How does a small protein grip a surface where oily side chains lie among charges and exposed loop backbone? It has to cover the oily parts without stranding polar groups away from water. That is the problem posed by this target, a predicted metal-sulfur cluster biosynthetic enzyme from Pyrinomonas methylaliphatogenes.

Target sequence: MIADGSEGDGMAEERGLTVEAIISALSEVYDPEYPISIVDLGLIRGVEIDGGVVRVKLTFTSLGCPCTELICDDIRARLSRIGGVKRVEIEEVFDRWDASAISRKGREVLRNLGVI

Starting minibinder, 68 residues: PSAAAAMEEIVRGFSPIQRILFRKVFAEDGDLVLRRFADIYRETRGEPVRSAYYFMKMLTEIFLERNQ

Co-folded model of the target and the binder:
Amino acid sequence: MIADGSEGDGMAEERGLTVEAIISALSEVYDPEYPISIVDLGLIRGVEIDGGVVRVKLTFTSLGCPCTELICDDIRARLSRIGGVKRVEIEEVFDRWDASAISRKGREVLRNLGVI
Amino acid sequence: PSAAAAMEEIVRGFSPIQRILFRKVFAEDGDLVLRRFADIYRETRGEPVRSAYYFMKMLTEIFLERNQ
């Protein structure tokens, strides 16, 4: 069973649910090709909170990736552990991704690996 | 098929980036990589896409931990 950690204490009210908490959780979801988080890779194109509903706009580095659903499952699992989250909606957007979307931190990791 | 053989098959399909990551982490502690992949392979019931996904996640986590 490859599940995210066991943090999260049931349905806390929306008071603990912030964009910062969402980004922090998403920073622990990794891309299967680039060894950096989907946040640092620039795949998160939008985050909205509406009561207990968290909506994430997600892009991918390429079309037809067989891991797309696994990434989405990871996102849902991690976000559902945040207090106040009742439902997670992921909208796949088909913006073209390119390497300019990679954060400074992400570029440093890739440079340290010797890929760039 | 053994976990080791399955790992070799997955690595054979790695992109250049994935291969660089694998070589670096495996060179540092190949025994650990093999043991953790065996766990992944068992937990995914040998399904190739899931095994590869969690294998890359594991390699990434090891690399990031050692590089702060």

The binder uses mainly its second and fourth helices. They face the target's Tyr30–Pro35 loop, its Pro66–Arg78 stretch, and a hydrophobic patch formed by its Val109, Leu113 and Val115. All structures and binding effects here are computed, not measured. Each candidate makes two binder mutations in the working design, the best so far, so their separate effects remain uncertain.

Val49 touches target Pro66, while Tyr53 rests against target Pro32, Cys67, Leu70 and Ile71 and hydrogen-bonds to Asp74. Would Val49→Ile with Tyr53→His change how the binder holds on?

Result: Yes, it is predicted to bind far more weakly. Ile49 still meets Pro66, but His53 keeps only Leu70, suggesting that the smaller, more polar ring fills this hollow poorly.

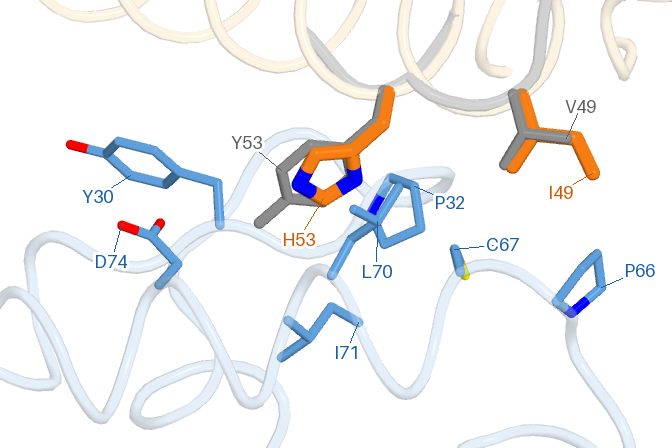
Tyr53→His and Val49→Ile near target Pro66, Leu70 and Asp74, with old side chains gray, new ones orange and target residues blue. Each close-up shows one of several predicted models, with close polar atoms joined by dashes; the text counts only contacts that most of the models share.

Gln18 touches target Glu33 and hydrogen-bonds to the Pro32 backbone; Phe63 lies on target Leu113. What are Gln18→Asn and Phe63→Ile likely to do to binding?

Result: Diminish it greatly, by prediction. Asn18 keeps the bond but leaves Glu33. Ile63 stays on Leu113, yet binder Ile20 and Leu21 lose it, and Glu61 leaves target Tyr30. The smaller side chains may shift how the helices sit.

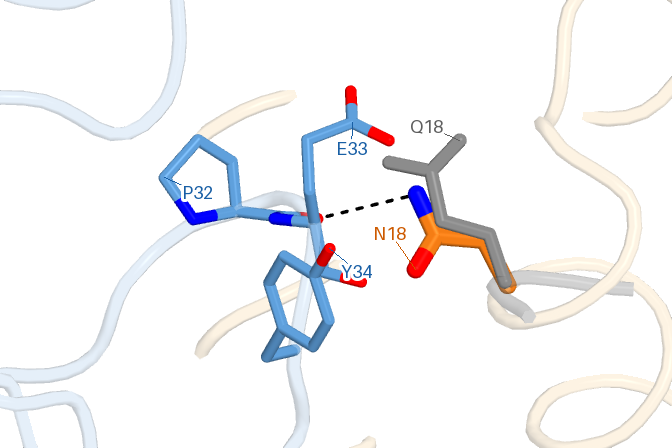
Gln18→Asn beside target Pro32, Glu33 and Tyr34.

Thr60 contacts target Tyr30 and Pro35, and Glu61 shares Tyr30. Good or bad for binding: Thr60→Val with Glu61→Gln?

Result: Very bad, as modelled. Val60 keeps both partners, but Gln61 has no lasting contact. Binder Leu21 and Leu64 lose target Pro35 and Val109 respectively, which may outweigh a new salt bridge from Lys57 to target Asp74.

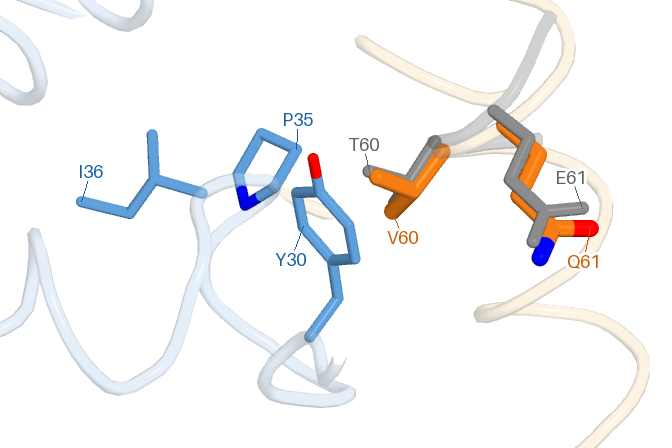
Thr60→Val and Glu61→Gln beside target Tyr30 and Pro35.

Tyr53 fills the hollow around target Ile71, and Lys57 sits near the like charge of target Arg78. How does predicted affinity respond to Tyr53→Trp with Lys57→His?

Result: It falls sharply. Trp53 retains the hydrophobic contacts without the bond to target Asp74, and His57 reaches target Tyr30. The larger ring may fit awkwardly, though the contacts hardly explain so large a drop.

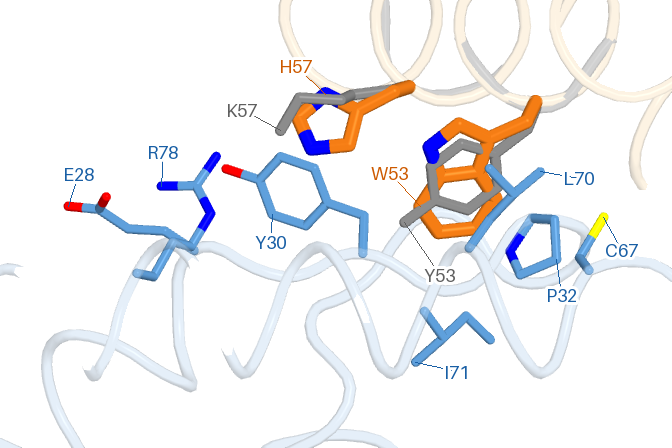
Tyr53→Trp and Lys57→His among target Tyr30, Ile71 and Arg78.

Lys24 only grazes target Leu113, while Tyr53 spans from target Pro32 to Asp74. Would Lys24→Glu with Tyr53→Leu make any difference?

Result: Yes, computed binding is much weaker. No reliable bound arrangement emerges, so blaming either the lost ring or the reversed charge would be a guess.

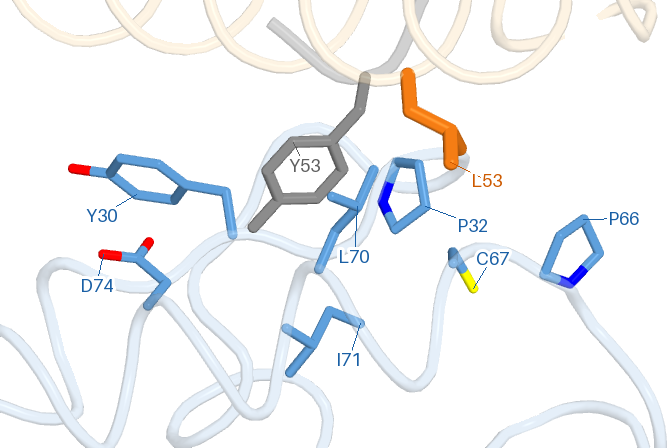
Tyr53→Leu with target Pro32, Cys67, Leu70 and Ile71.

Gln18 meets target Pro32 and Glu33, and Thr60 meets Tyr30 and Pro35 of the same target loop. What should we expect from Gln18→Asn with Thr60→Phe?

Result: A large loss of predicted binding. Phe60 adds target Tyr34, but Asn18 again loses Glu33, and Glu61 leaves Tyr30. Short reach at position 18 or bulk at 60 could be responsible.

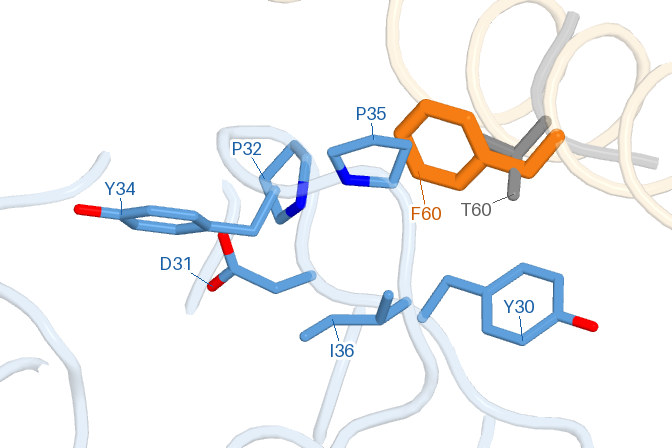
Thr60→Phe against target Tyr30, Tyr34 and Pro35.

Ile20 leans on target Leu113 and Val115, and Glu61 on target Tyr30. Good or bad: Ile20→Arg with Glu61→Lys?

Result: Good for predicted binding, and both mutations enter the working design. Arg20 preserves the packing and adds hydrogen bonds to the backbone of target Leu113 and Gly114. Lys61 keeps Tyr30, and Lys57 forms a salt bridge with target Asp74. Arginine plausibly suits this edge because its stem covers oily groups while its tip reaches backbone carbonyls.

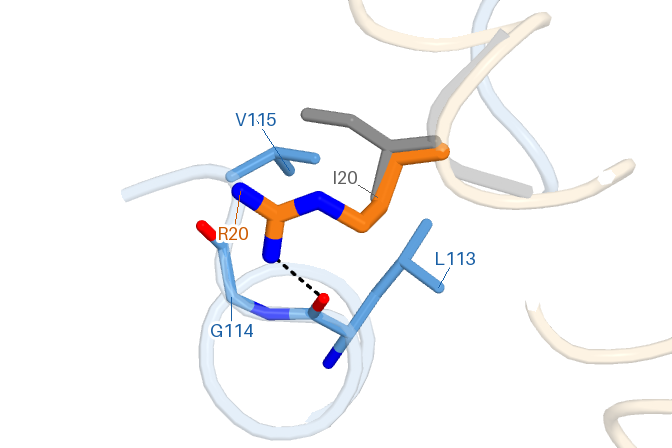
Ile20→Arg beside target Leu113, Gly114 and Val115.

Ile17 nestles against target Tyr34 and Val115, and Arg50 lies along target Leu70. What happens to predicted affinity with Ile17→Phe and Arg50→Ile?

Result: It drops steeply. The binder cannot be placed with confidence, so the new contacts and the cause are unknown.

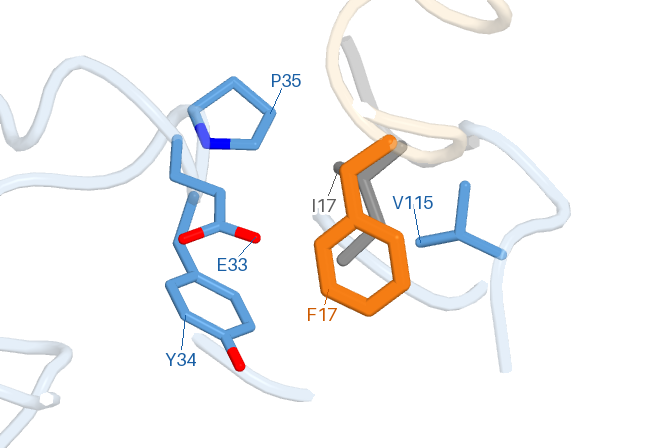
Ile17→Phe with target Tyr34, Pro35 and Val115.

Met56 touches target Pro32, and Leu64 spans target Tyr30 and Val109. Would Met56→Gln with Leu64→His alter binding?

Result: Yes, it is predicted to weaken. Those contacts survive, and His64 even hydrogen-bonds to the target's Pro35 backbone, though Lys61 loses Tyr30. Burying two polar side chains may cost more than that bond repays.

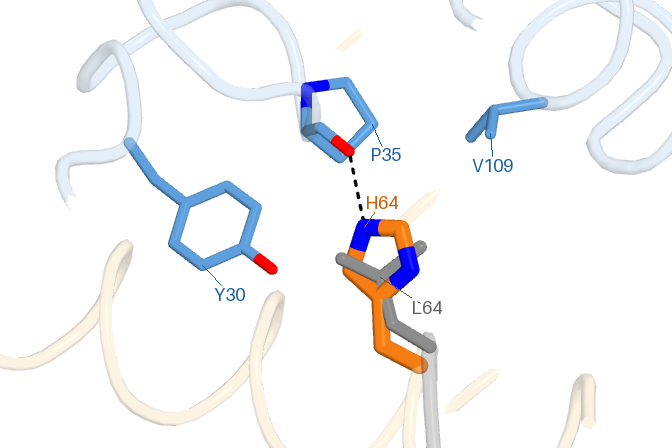
Leu64→His among target Tyr30, Pro35 and Val109.

Arg50 contacts target Leu70, and Met56 target Pro32. What are Arg50→Gln and Met56→Phe likely to do?

Result: Essentially nothing to computed binding, so the working design stands. Gln50 keeps Leu70, and Phe56 spreads across target Pro32 through Pro35. Binder Ser15 loses its hydrogen bond to target Glu33, perhaps cancelling the gain.

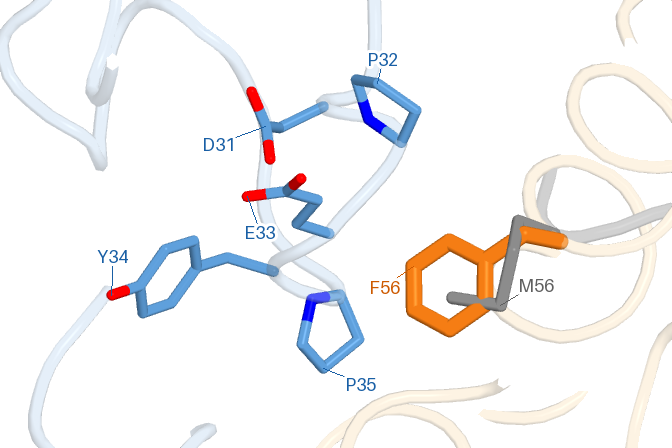
Met56→Phe along target Asp31 through Pro35.

Lys57 pairs with target Asp74, and Phe63 now covers target Val109 and Leu113. Good or bad: Lys57→Met with Phe63→Leu?

Result: Bad, as predicted. Met57 trades the salt bridge for target Tyr30 and Pro32. Leu63 only brushes the target, and binder Leu21 loses Leu113, so poorer coverage of that patch is a plausible cause.

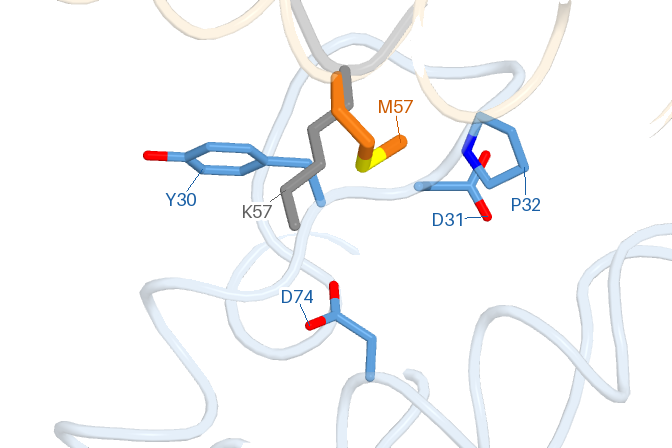
Lys57→Met near target Tyr30, Pro32 and Asp74.

Leu21 sits against target Pro35 and Leu113, and Val49 against target Pro66. Where does predicted affinity go with Leu21→Phe and Val49→Leu?

Result: Far down. Both keep their partners, but Arg20 loses its bond to the Leu113 backbone and Leu64 leaves target Val109. The added bulk may push other contacts out of reach.

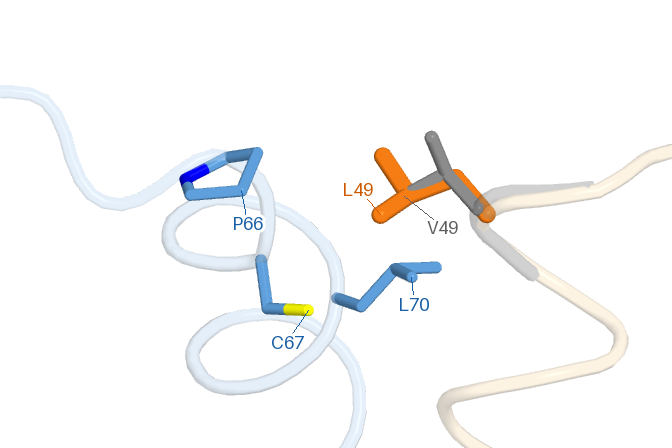
Val49→Leu beside target Pro66, Cys67 and Leu70.

Binder Leu34, in the third helix, has no lasting target contact, while Lys57 bridges to target Asp74. Would Leu34→Arg with Lys57→Ile leave binding any different?

Result: Yes, it is predicted to be stronger, and this becomes the working design. Ile57 settles on target Tyr30, although Asp74 loses both the salt bridge and its bond from binder Tyr53. Hydrophobic packing may be worth more here than those polar links. Arg34 makes no consistent contact, but could help by maintaining positive charge opposite an acidic target.

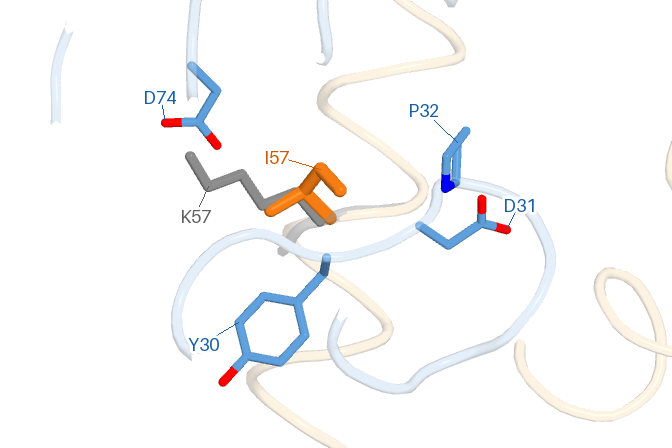
Lys57→Ile near target Tyr30, Pro32 and Asp74.

Ser15, in a binder loop, hydrogen-bonds to target Glu33, and Phe63 covers target Leu113. What is the likely effect of Ser15→Gln with Phe63→Leu?

Result: Greatly diminished binding in the model. Gln15 finds no stable partner, Leu63 again scarcely reaches the target, and binder Leu21 again loses Leu113. The repetition suggests that leucine cannot replace the ring.

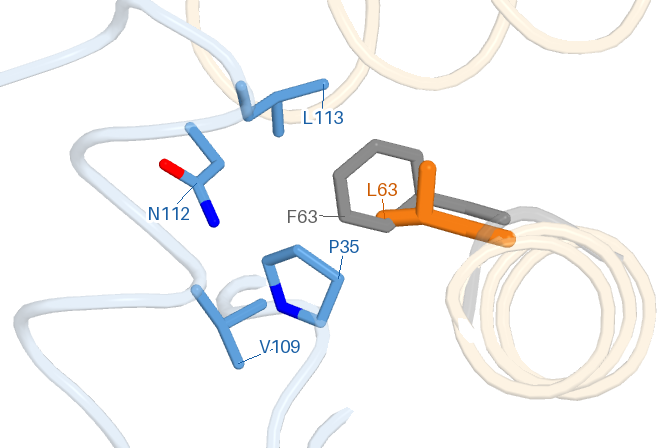
Phe63→Leu facing target Pro35, Val109 and Leu113.

Arg20 bonds to the target's Leu113 backbone and touches Leu113 and Val115; Tyr53 still occupies the hollow by target Ile71. Good or bad: Arg20→Tyr with Tyr53→Phe?

Result: Very bad for expected binding. Tyr20 keeps only the packing against Leu113, whereas Phe53 retains the tyrosine's contacts. That points toward position 20, although the missing hydroxyl at 53 may also matter.

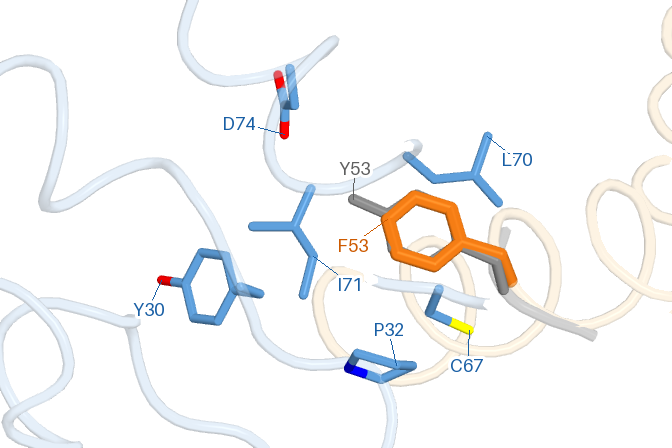
Tyr53→Phe among target Pro32, Cys67, Leu70 and Ile71.

Arg12, in the binder's first helix, has no regular target partner, and Phe63 rests on target Leu113. How does predicted affinity respond to Arg12→Lys with Phe63→Tyr?

Result: It holds about steady, and neither mutation is kept. Tyr63 stays on Leu113 and adds a hydrogen bond to its backbone, which may only repay the cost of taking the hydroxyl out of water.

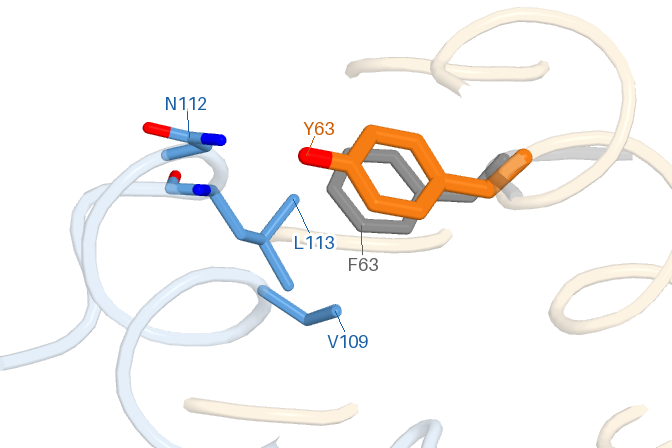
Phe63→Tyr beside target Val109, Asn112 and Leu113.

The best design overall carries Ile20→Arg, Leu34→Arg, Lys57→Ile and Glu61→Lys. It is predicted to bind better than the start, through a confidently modelled interface.

Final sequence: PSAAAAMEEIVRGFSPIQRRLFRKVFAEDGDLVRRRFADIYRETRGEPVRSAYYFMIMLTKIFLERNQ

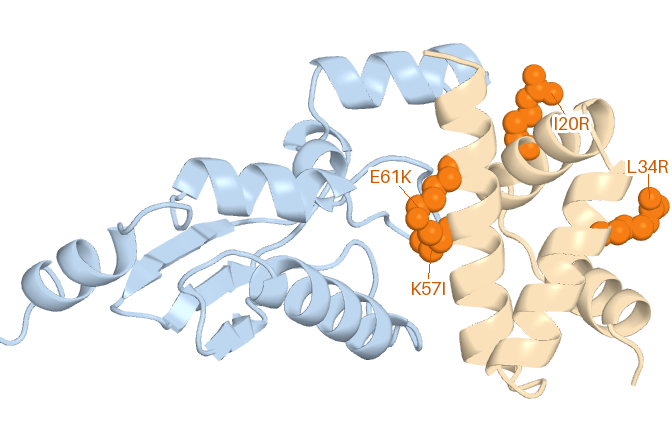
The final complex, with the target pale blue, the binder pale orange and the mutated side chains as orange spheres.

What, then, does this target want? The predictions favor a closely fitted hydrophobic center edged with hydrogen bonds. On the binder's fourth helix, that means Tyr53 in the hollow by target Ile71, Ile57 and the stem of Lys61 on target Tyr30, and a small Thr60 beside them. It also means hydrophobic side chains at 56 and 64, and a phenylalanine or tyrosine ring at 63 over target Leu113. Around the second helix, the predictions favor aliphatic Ile17 and Leu21, Ser15 and Gln18 bonding to the target's Glu33 and Pro32, and Arg20 reaching the target backbone at Leu113.

They disfavor replacing Tyr53, shortening Gln18, removing the ring at 63, enlarging positions 17, 21 or 49, and making 56 and 64 polar, though each warning rests on paired mutations. An extra contact or hydrogen bond does not by itself promise better predicted binding, especially when existing contacts are lost in exchange.